Changing a minibinder against a Glutamicibacter response regulator

The target is a response regulator from Glutamicibacter: MNIDSPVTVLLVDDDSLIRAGLGAILGSDQCICIVGEAENGHRAIELSQRLDPAVILMDIRMPQLDGLSAMESILDQKPDAKVMILTTFGDESYIDRALSGGAAGFMLKSSGPDELISAVLAVAEGAAALSPRIAQRVIERCGISIPLGNPTRKRWSGS

The starting minibinder is: QRRFTRTQKRDLWLWMFFYQFFDEYPIYSGGSPFKKRMRRKREESKRRIEEMIREFREAQRRRR

Folding the sequences together gives this model.
Amino acid sequence: MNIDSPVTVLLVDDDSLIRAGLGAILGSDQCICIVGEAENGHRAIELSQRLDPAVILMDIRMPQLDGLSAMESILDQKPDAKVMILTTFGDESYIDRALSGGAAGFMLKSSGPDELISAVLAVAEGAAALSPRIAQRVIERCGISIPLGNPTRKRWSGS
Amino acid sequence: QRRFTRTQKRDLWLWMFFYQFFDEYPIYSGGSPFKKRMRRKREESKRRIEEMIREFREAQRRRR
Repeated sequence: MNIDSPVTVLLVDDDSLIRAGLGAILGSDQCICIVGEAENGHRAIELSQRLDPAVILMDIRMPQLDGLSAMESILDQKPDAKVMILTTFGDESYIDRALSGGAAGFMLKSSGPDELISAVLAVAEGAAALSPRIAQRVIERCGISIPLGNPTRKRWSGS
Repeated sequence: QRRFTRTQKRDLWLWMFFYQFFDEYPIYSGGSPFKKRMRRKREESKRRIEEMIREFREAQRRRR
């Protein structure tokens, strides 16, 4: 990483204490610069356009407009935006929606701070970043999405 | 130059996780004494996070 051109991050979380803590952790790395903060999905959409950050780090559960809805709006307006989801609990429906919606990464807060920093830097360079448990879910979906006939298992038993 | 040690980052991360865990996870539906203990742990987590962030910000200011 080159500190002359740090990765710019927009930090989105409705809890000001968590947002401050994430900012301290991410800002401790010389390759990362927090360029903005948002407390809800509506502000995240607005600031993503104004700041054009390299990475948007987005919590899911926020009042008014949740992080997945915000991500979908951001990507609809800027399809090459890089949104990383960071959440305490990874419900399968959240994982599925984030991946289908084009998230650049999906990380669990149980992964650790060094892992978060590495993921942000990797996403900025165009890689996907997934916590191991989320990666396992992606692997399972690839097996499910290969034609197993599950959605139409009674498709034609009779002709 | 590191601004947080590896241990300090992990400690802050752990307290942030516990703080959110005590607020979000529904399995703590036990009786009143259990709820009181969980609230005390959440308040302790909040205090420790605030303290660590303050220390980080003071360290950042001294380097400028």

All structures and binding effects here are computed estimates that experiments would need to confirm.

1. E24M versus the starting design, our first baseline: predicted binding is equivalent. Glutamate and methionine both rest against target F89 from the binder's first helix, while binder F21 loses its contact with that ring. A more hydrophobic side chain brings no evident gain, so the change is not kept.

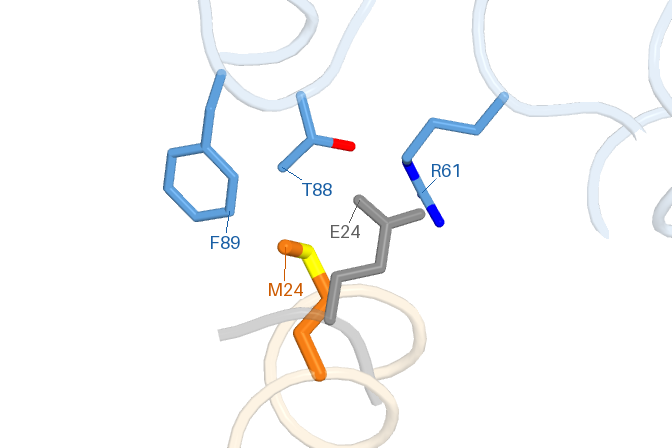
E24M, with the old side chain in gray, the new one in orange, and target R61, T88 and F89 in blue. Dashes in these pictures mark polar contacts in a single prediction; some don't hold up in repeat predictions, and the text doesn't count them.

2. Now, when it comes to W13I with Y19W, predicted binding gets far worse. The variant cannot be placed reliably on the target. In the baseline, binder W13 lies among target I25, L86, P113 and L116 and hydrogen-bonds to the backbone of target K109, while binder Y19 bonds to target D15. Disrupting these contacts may explain the drop, but neither change is tested alone.

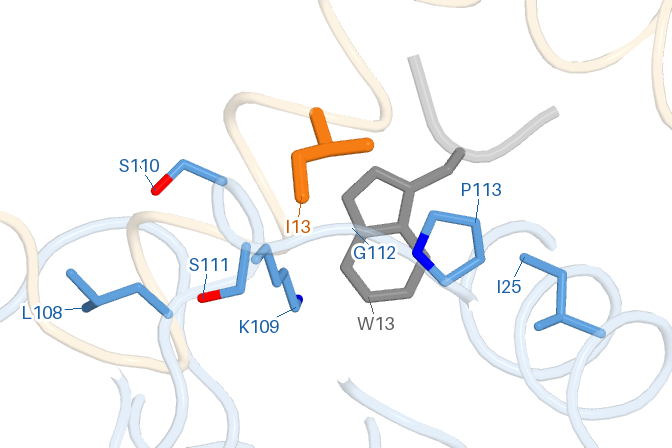
W13I, overlaid on the baseline pose, near target I25, K109 and P113.

3. R3K with K9L is predicted to make little difference to binding. Either residue at binder position 3 only grazes target S28 and Q30. Leucine at 9 gives up a salt bridge to target D114 but adds contacts with target I25 and S28, possibly an even trade. The baseline stays.

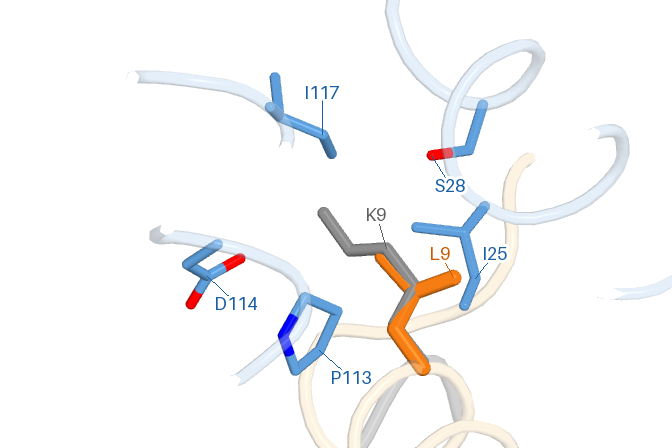
K9L beside target I25, S28, P113 and D114.

4. R10Y, L12I, K46E and F56P versus the baseline: predicted binding is far worse. No dependable binding arrangement emerges. Binder L12, K46 and F56 normally touch target I25, L17 and A24, respectively, and binder R10 brushes target P113. Proline may disrupt the second helix, although any of the four changes could contribute.

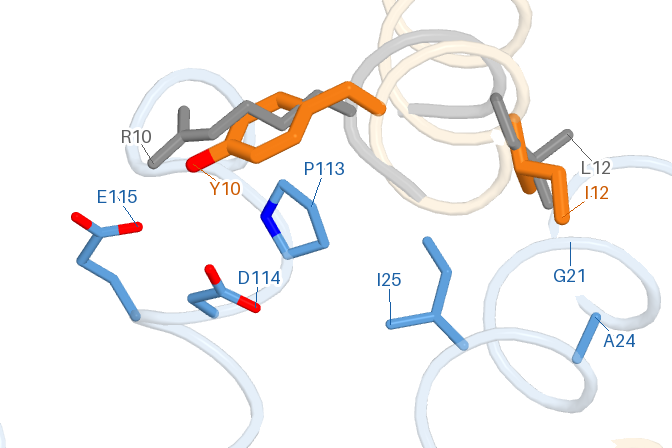
L12I and R10Y near target G21, I25, P113 and D114.

5. With F56W, modelled binding stays about where it was. The larger ring keeps the second helix's contact with target A24 and meets target G27 in place of S28. Extra aromatic surface seems to add little here, and F56 stays.

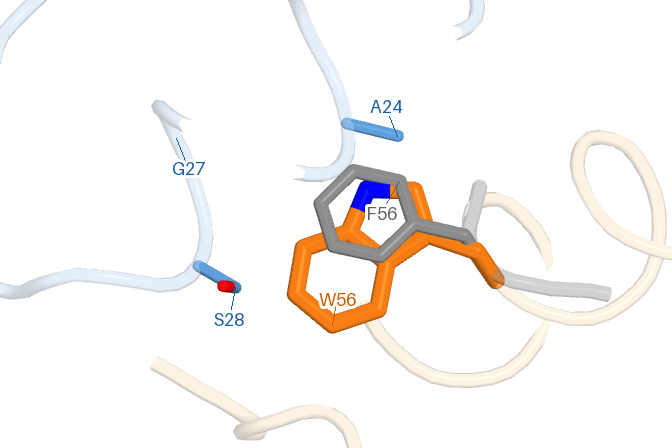
F56W beside target A24, G27 and S28.

6. F56L is expected to leave binding much the same, and it is not kept. Leucine makes no lasting contact with the target, which suggests that the phenylalanine's packing against target A24 and S28 contributes little.

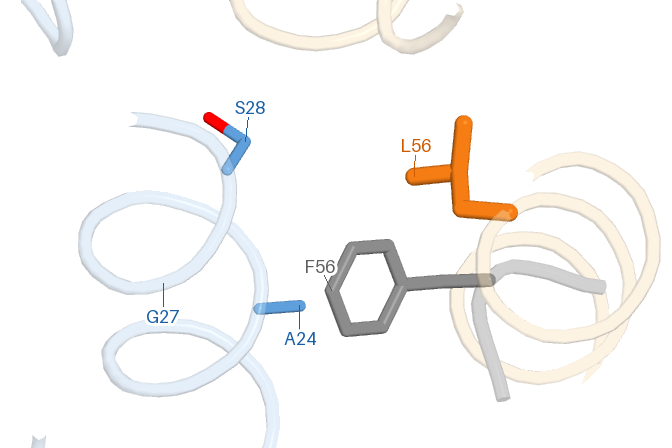
F56L with target A24, G27 and S28.

7. F4M and F17E versus the baseline: predicted binding is better. In the binder's opening loop, flexible methionine keeps target A24 and S28 and also reaches the hydrophobic I25. In the first helix, glutamate at 17 retains target S110 but lets go of T88 and K109. Added loop packing or a better match to polar surroundings could be responsible. Both changes enter the baseline.

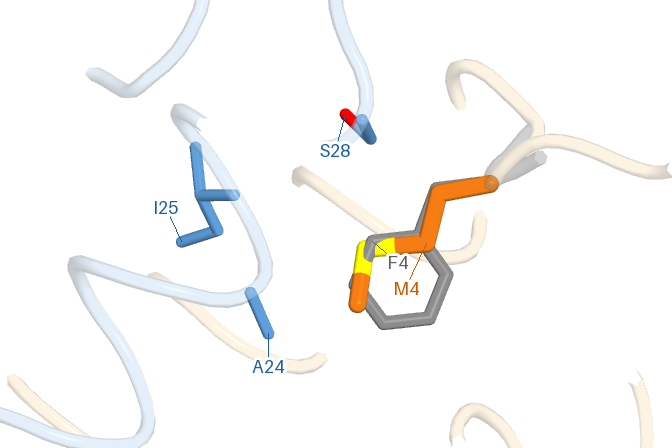
F4M beside target A24, I25 and S28.

8. When it comes to M4Y, R10W, M16T and I49W, expected binding gets far worse. The variant finds no convincing placement. Threonine is shorter and more polar than binder M16, which covers target I18, G21 and L22. Bulky rings might also crowd binder position 4 against target I25, or 49 against target L17. These possible causes cannot be separated.

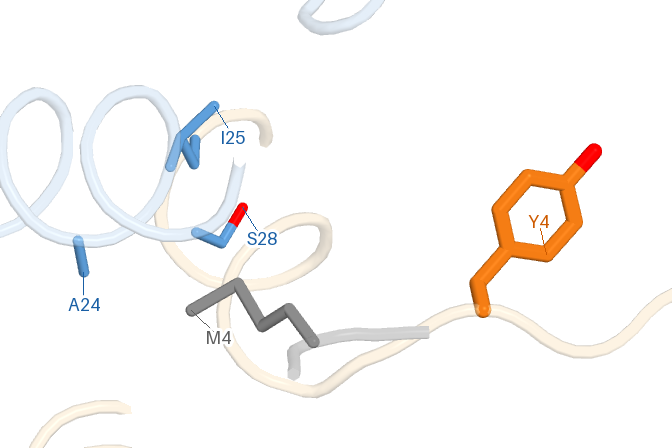
M4Y, overlaid on the baseline pose, near target A24, I25 and S28.

9. W13I with Q20L is predicted to impair binding. Isoleucine keeps target I25 and P113 and gains S110, but loses L22, K109, G112 and L116. Both changes remove hydrogen bonds to target K109, and binder K9 loses its salt bridge to target D114. Purely hydrocarbon replacements may be a poor match for this partly polar site.

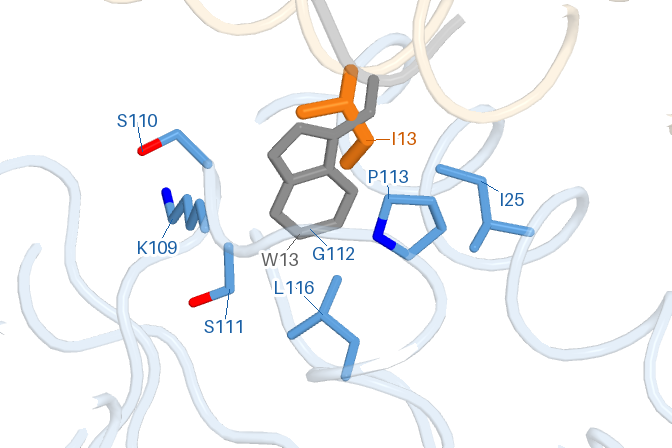
W13I among target I25, K109, S110, P113 and L116.

10. W13Y and M16V versus the baseline: predicted binding is worse. Tyrosine preserves the bond to the backbone of target K109 but falls short of target L116. Valine touches the same target residues as methionine, so the contacts explain little. Its shorter, branched side chain may fill the space less well or weaken the helix.

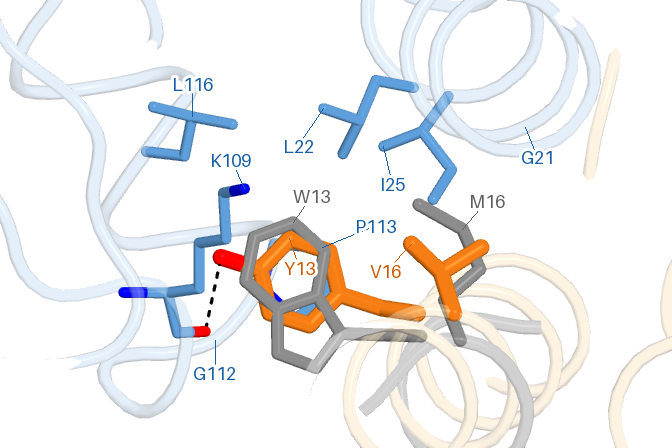
W13Y and M16V near target G21, L22, I25, K109 and L116.

11. Now, with W13Y, F18E, D23K and I53L, predicted binding gets better. Binder K23 forms a salt bridge with target D15, where aspartate had no steady partner. Binder Y13 keeps the backbone bond, L53 lies on target A20 and G21 as isoleucine did, and position 18 stays off the interface. The new charge pair is a plausible cause, though it is not isolated. All four changes carry forward, and the tolerance of tyrosine casts suspicion on M16V in variant 10.

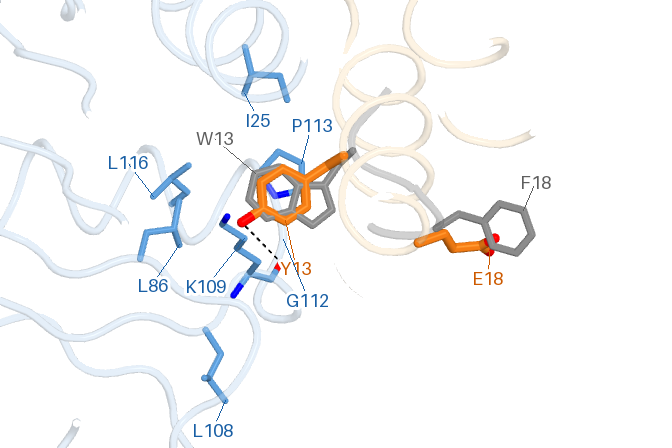
W13Y and F18E, with target I25, K109, G112 and P113.

12. Q20S is predicted to improve binding. Glutamine in the current baseline presses against target I18 and K109 without its earlier hydrogen bond, whereas serine only skims them and target T88. Reduced contact does not itself explain the gain, but a small residue may ease crowding or avoid burying an unpaired amide. S20 joins the baseline.

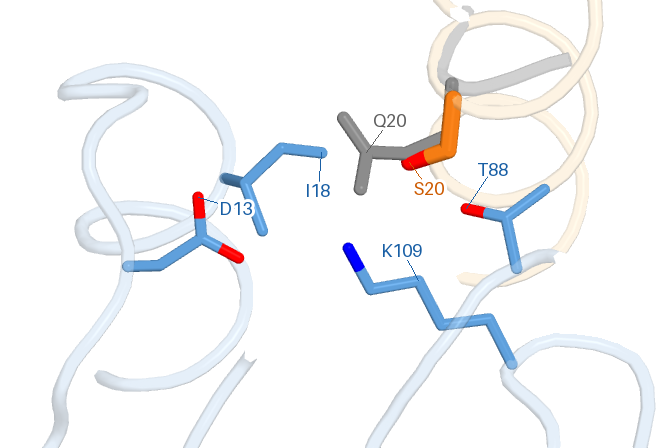
Q20S near target D13, I18, T88 and K109.

13. R6W, E17N, S20R and L53Y versus the baseline: predicted binding is far worse. Binder N17 and Y53 add hydrogen bonds to the target backbone, and R20 forms salt bridges with target D13, D14 and D59. However, the arginine also approaches the positive target K109, and binder W6 replaces a salt bridge to target D114 with a hydrogen bond. Repulsion and the cost of burying charge may outweigh the new bonds.

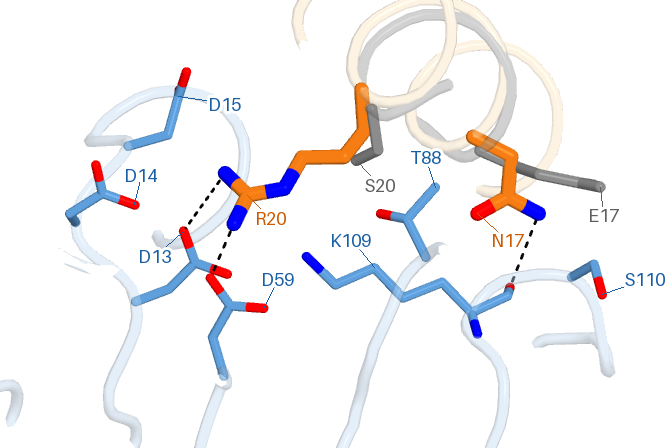
S20R and E17N near target D13, D14, D59 and K109.

14. As for Y19N, E24D, K46M and E50R, computed binding gets far worse. No trustworthy complex results. Shortening binder residues 19 and 24 may break their hydrogen bonds to target D15 and T88 and their packing against target I18 and F89. The other two changes alter neighbors of target L17, so the blame remains open.

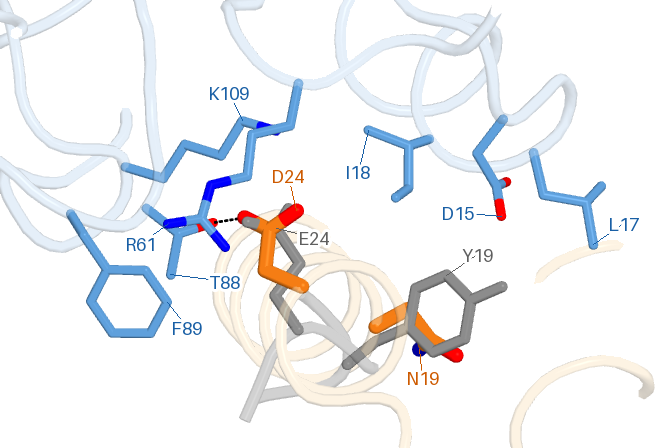
E24D and Y19N near target D15, I18, T88 and F89.

15. K9A is expected to have little effect on binding. Alanine scarcely reaches target I25 and P113, which lysine leaned against, and binder M4 slips off target I25 and S28. These contacts appear dispensable in this baseline, which cautions against crediting loop packing for variant 7. K9 stays.

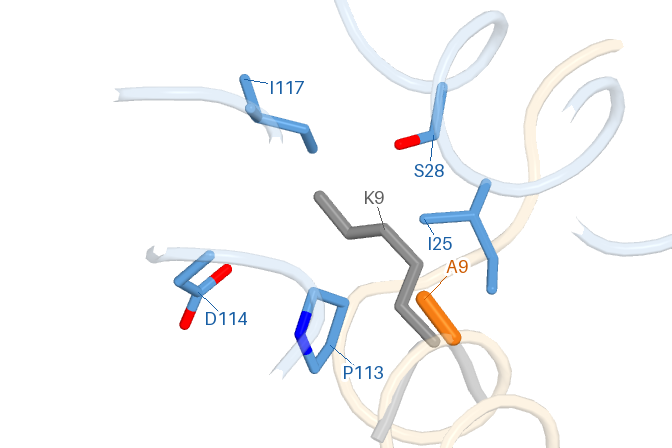
K9A beside target I25, P113 and D114.

16. E50K versus the baseline: predicted binding is equivalent. Both side chains reach target L17 from the second helix, presumably through their hydrocarbon stems, so the sign of the charge seems unimportant. E50 stays.

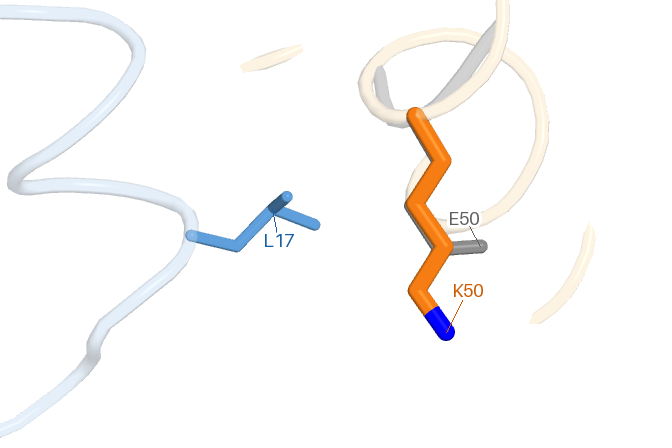
E50K beside target L17.

The best design is variant 12, which carries F4M, W13Y, F17E, F18E, Q20S, D23K and I53L and is predicted to bind far better than the start: QRRMTRTQKRDLYLWMEEYSFFKEYPIYSGGSPFKKRMRRKREESKRRIEEMLREFREAQRRRR

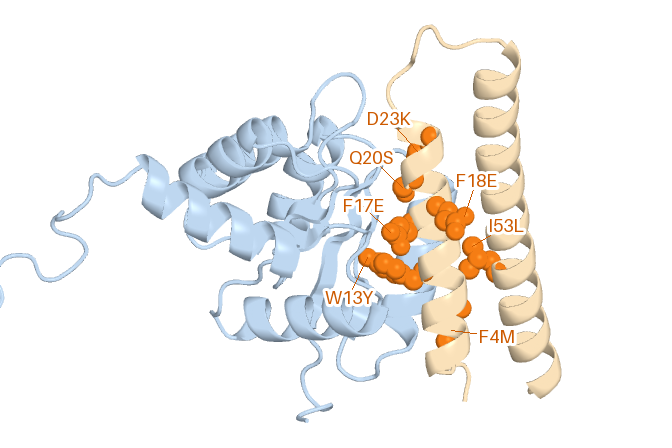
The final complex, with the target in pale blue, the binder in pale orange and side chains that differ from the start as orange spheres.

The predictions favor a first helix that covers the target's hydrophobic I18, L22 and I25 and makes polar bonds around them. That means an aromatic hydrogen-bond donor at binder position 13 for the backbone of target K109, methionine at 16, and a small serine at 20, the only gain traced to a single change. The favored design also pairs binder Y19 and K23 with target D15, and binder R6 with target D114. Its M4 and L53 provide flanking hydrophobic contacts, and its E17 meets target S110.

Binder positions 9, 24, 50 and 56 each accept some substitution with little predicted effect. The predictions disfavor variants with isoleucine at 13, short branched residues at 16, a replacement for Y19, leucine or arginine at 20, or proline in the second helix, although each of these warnings comes from changes made in combination.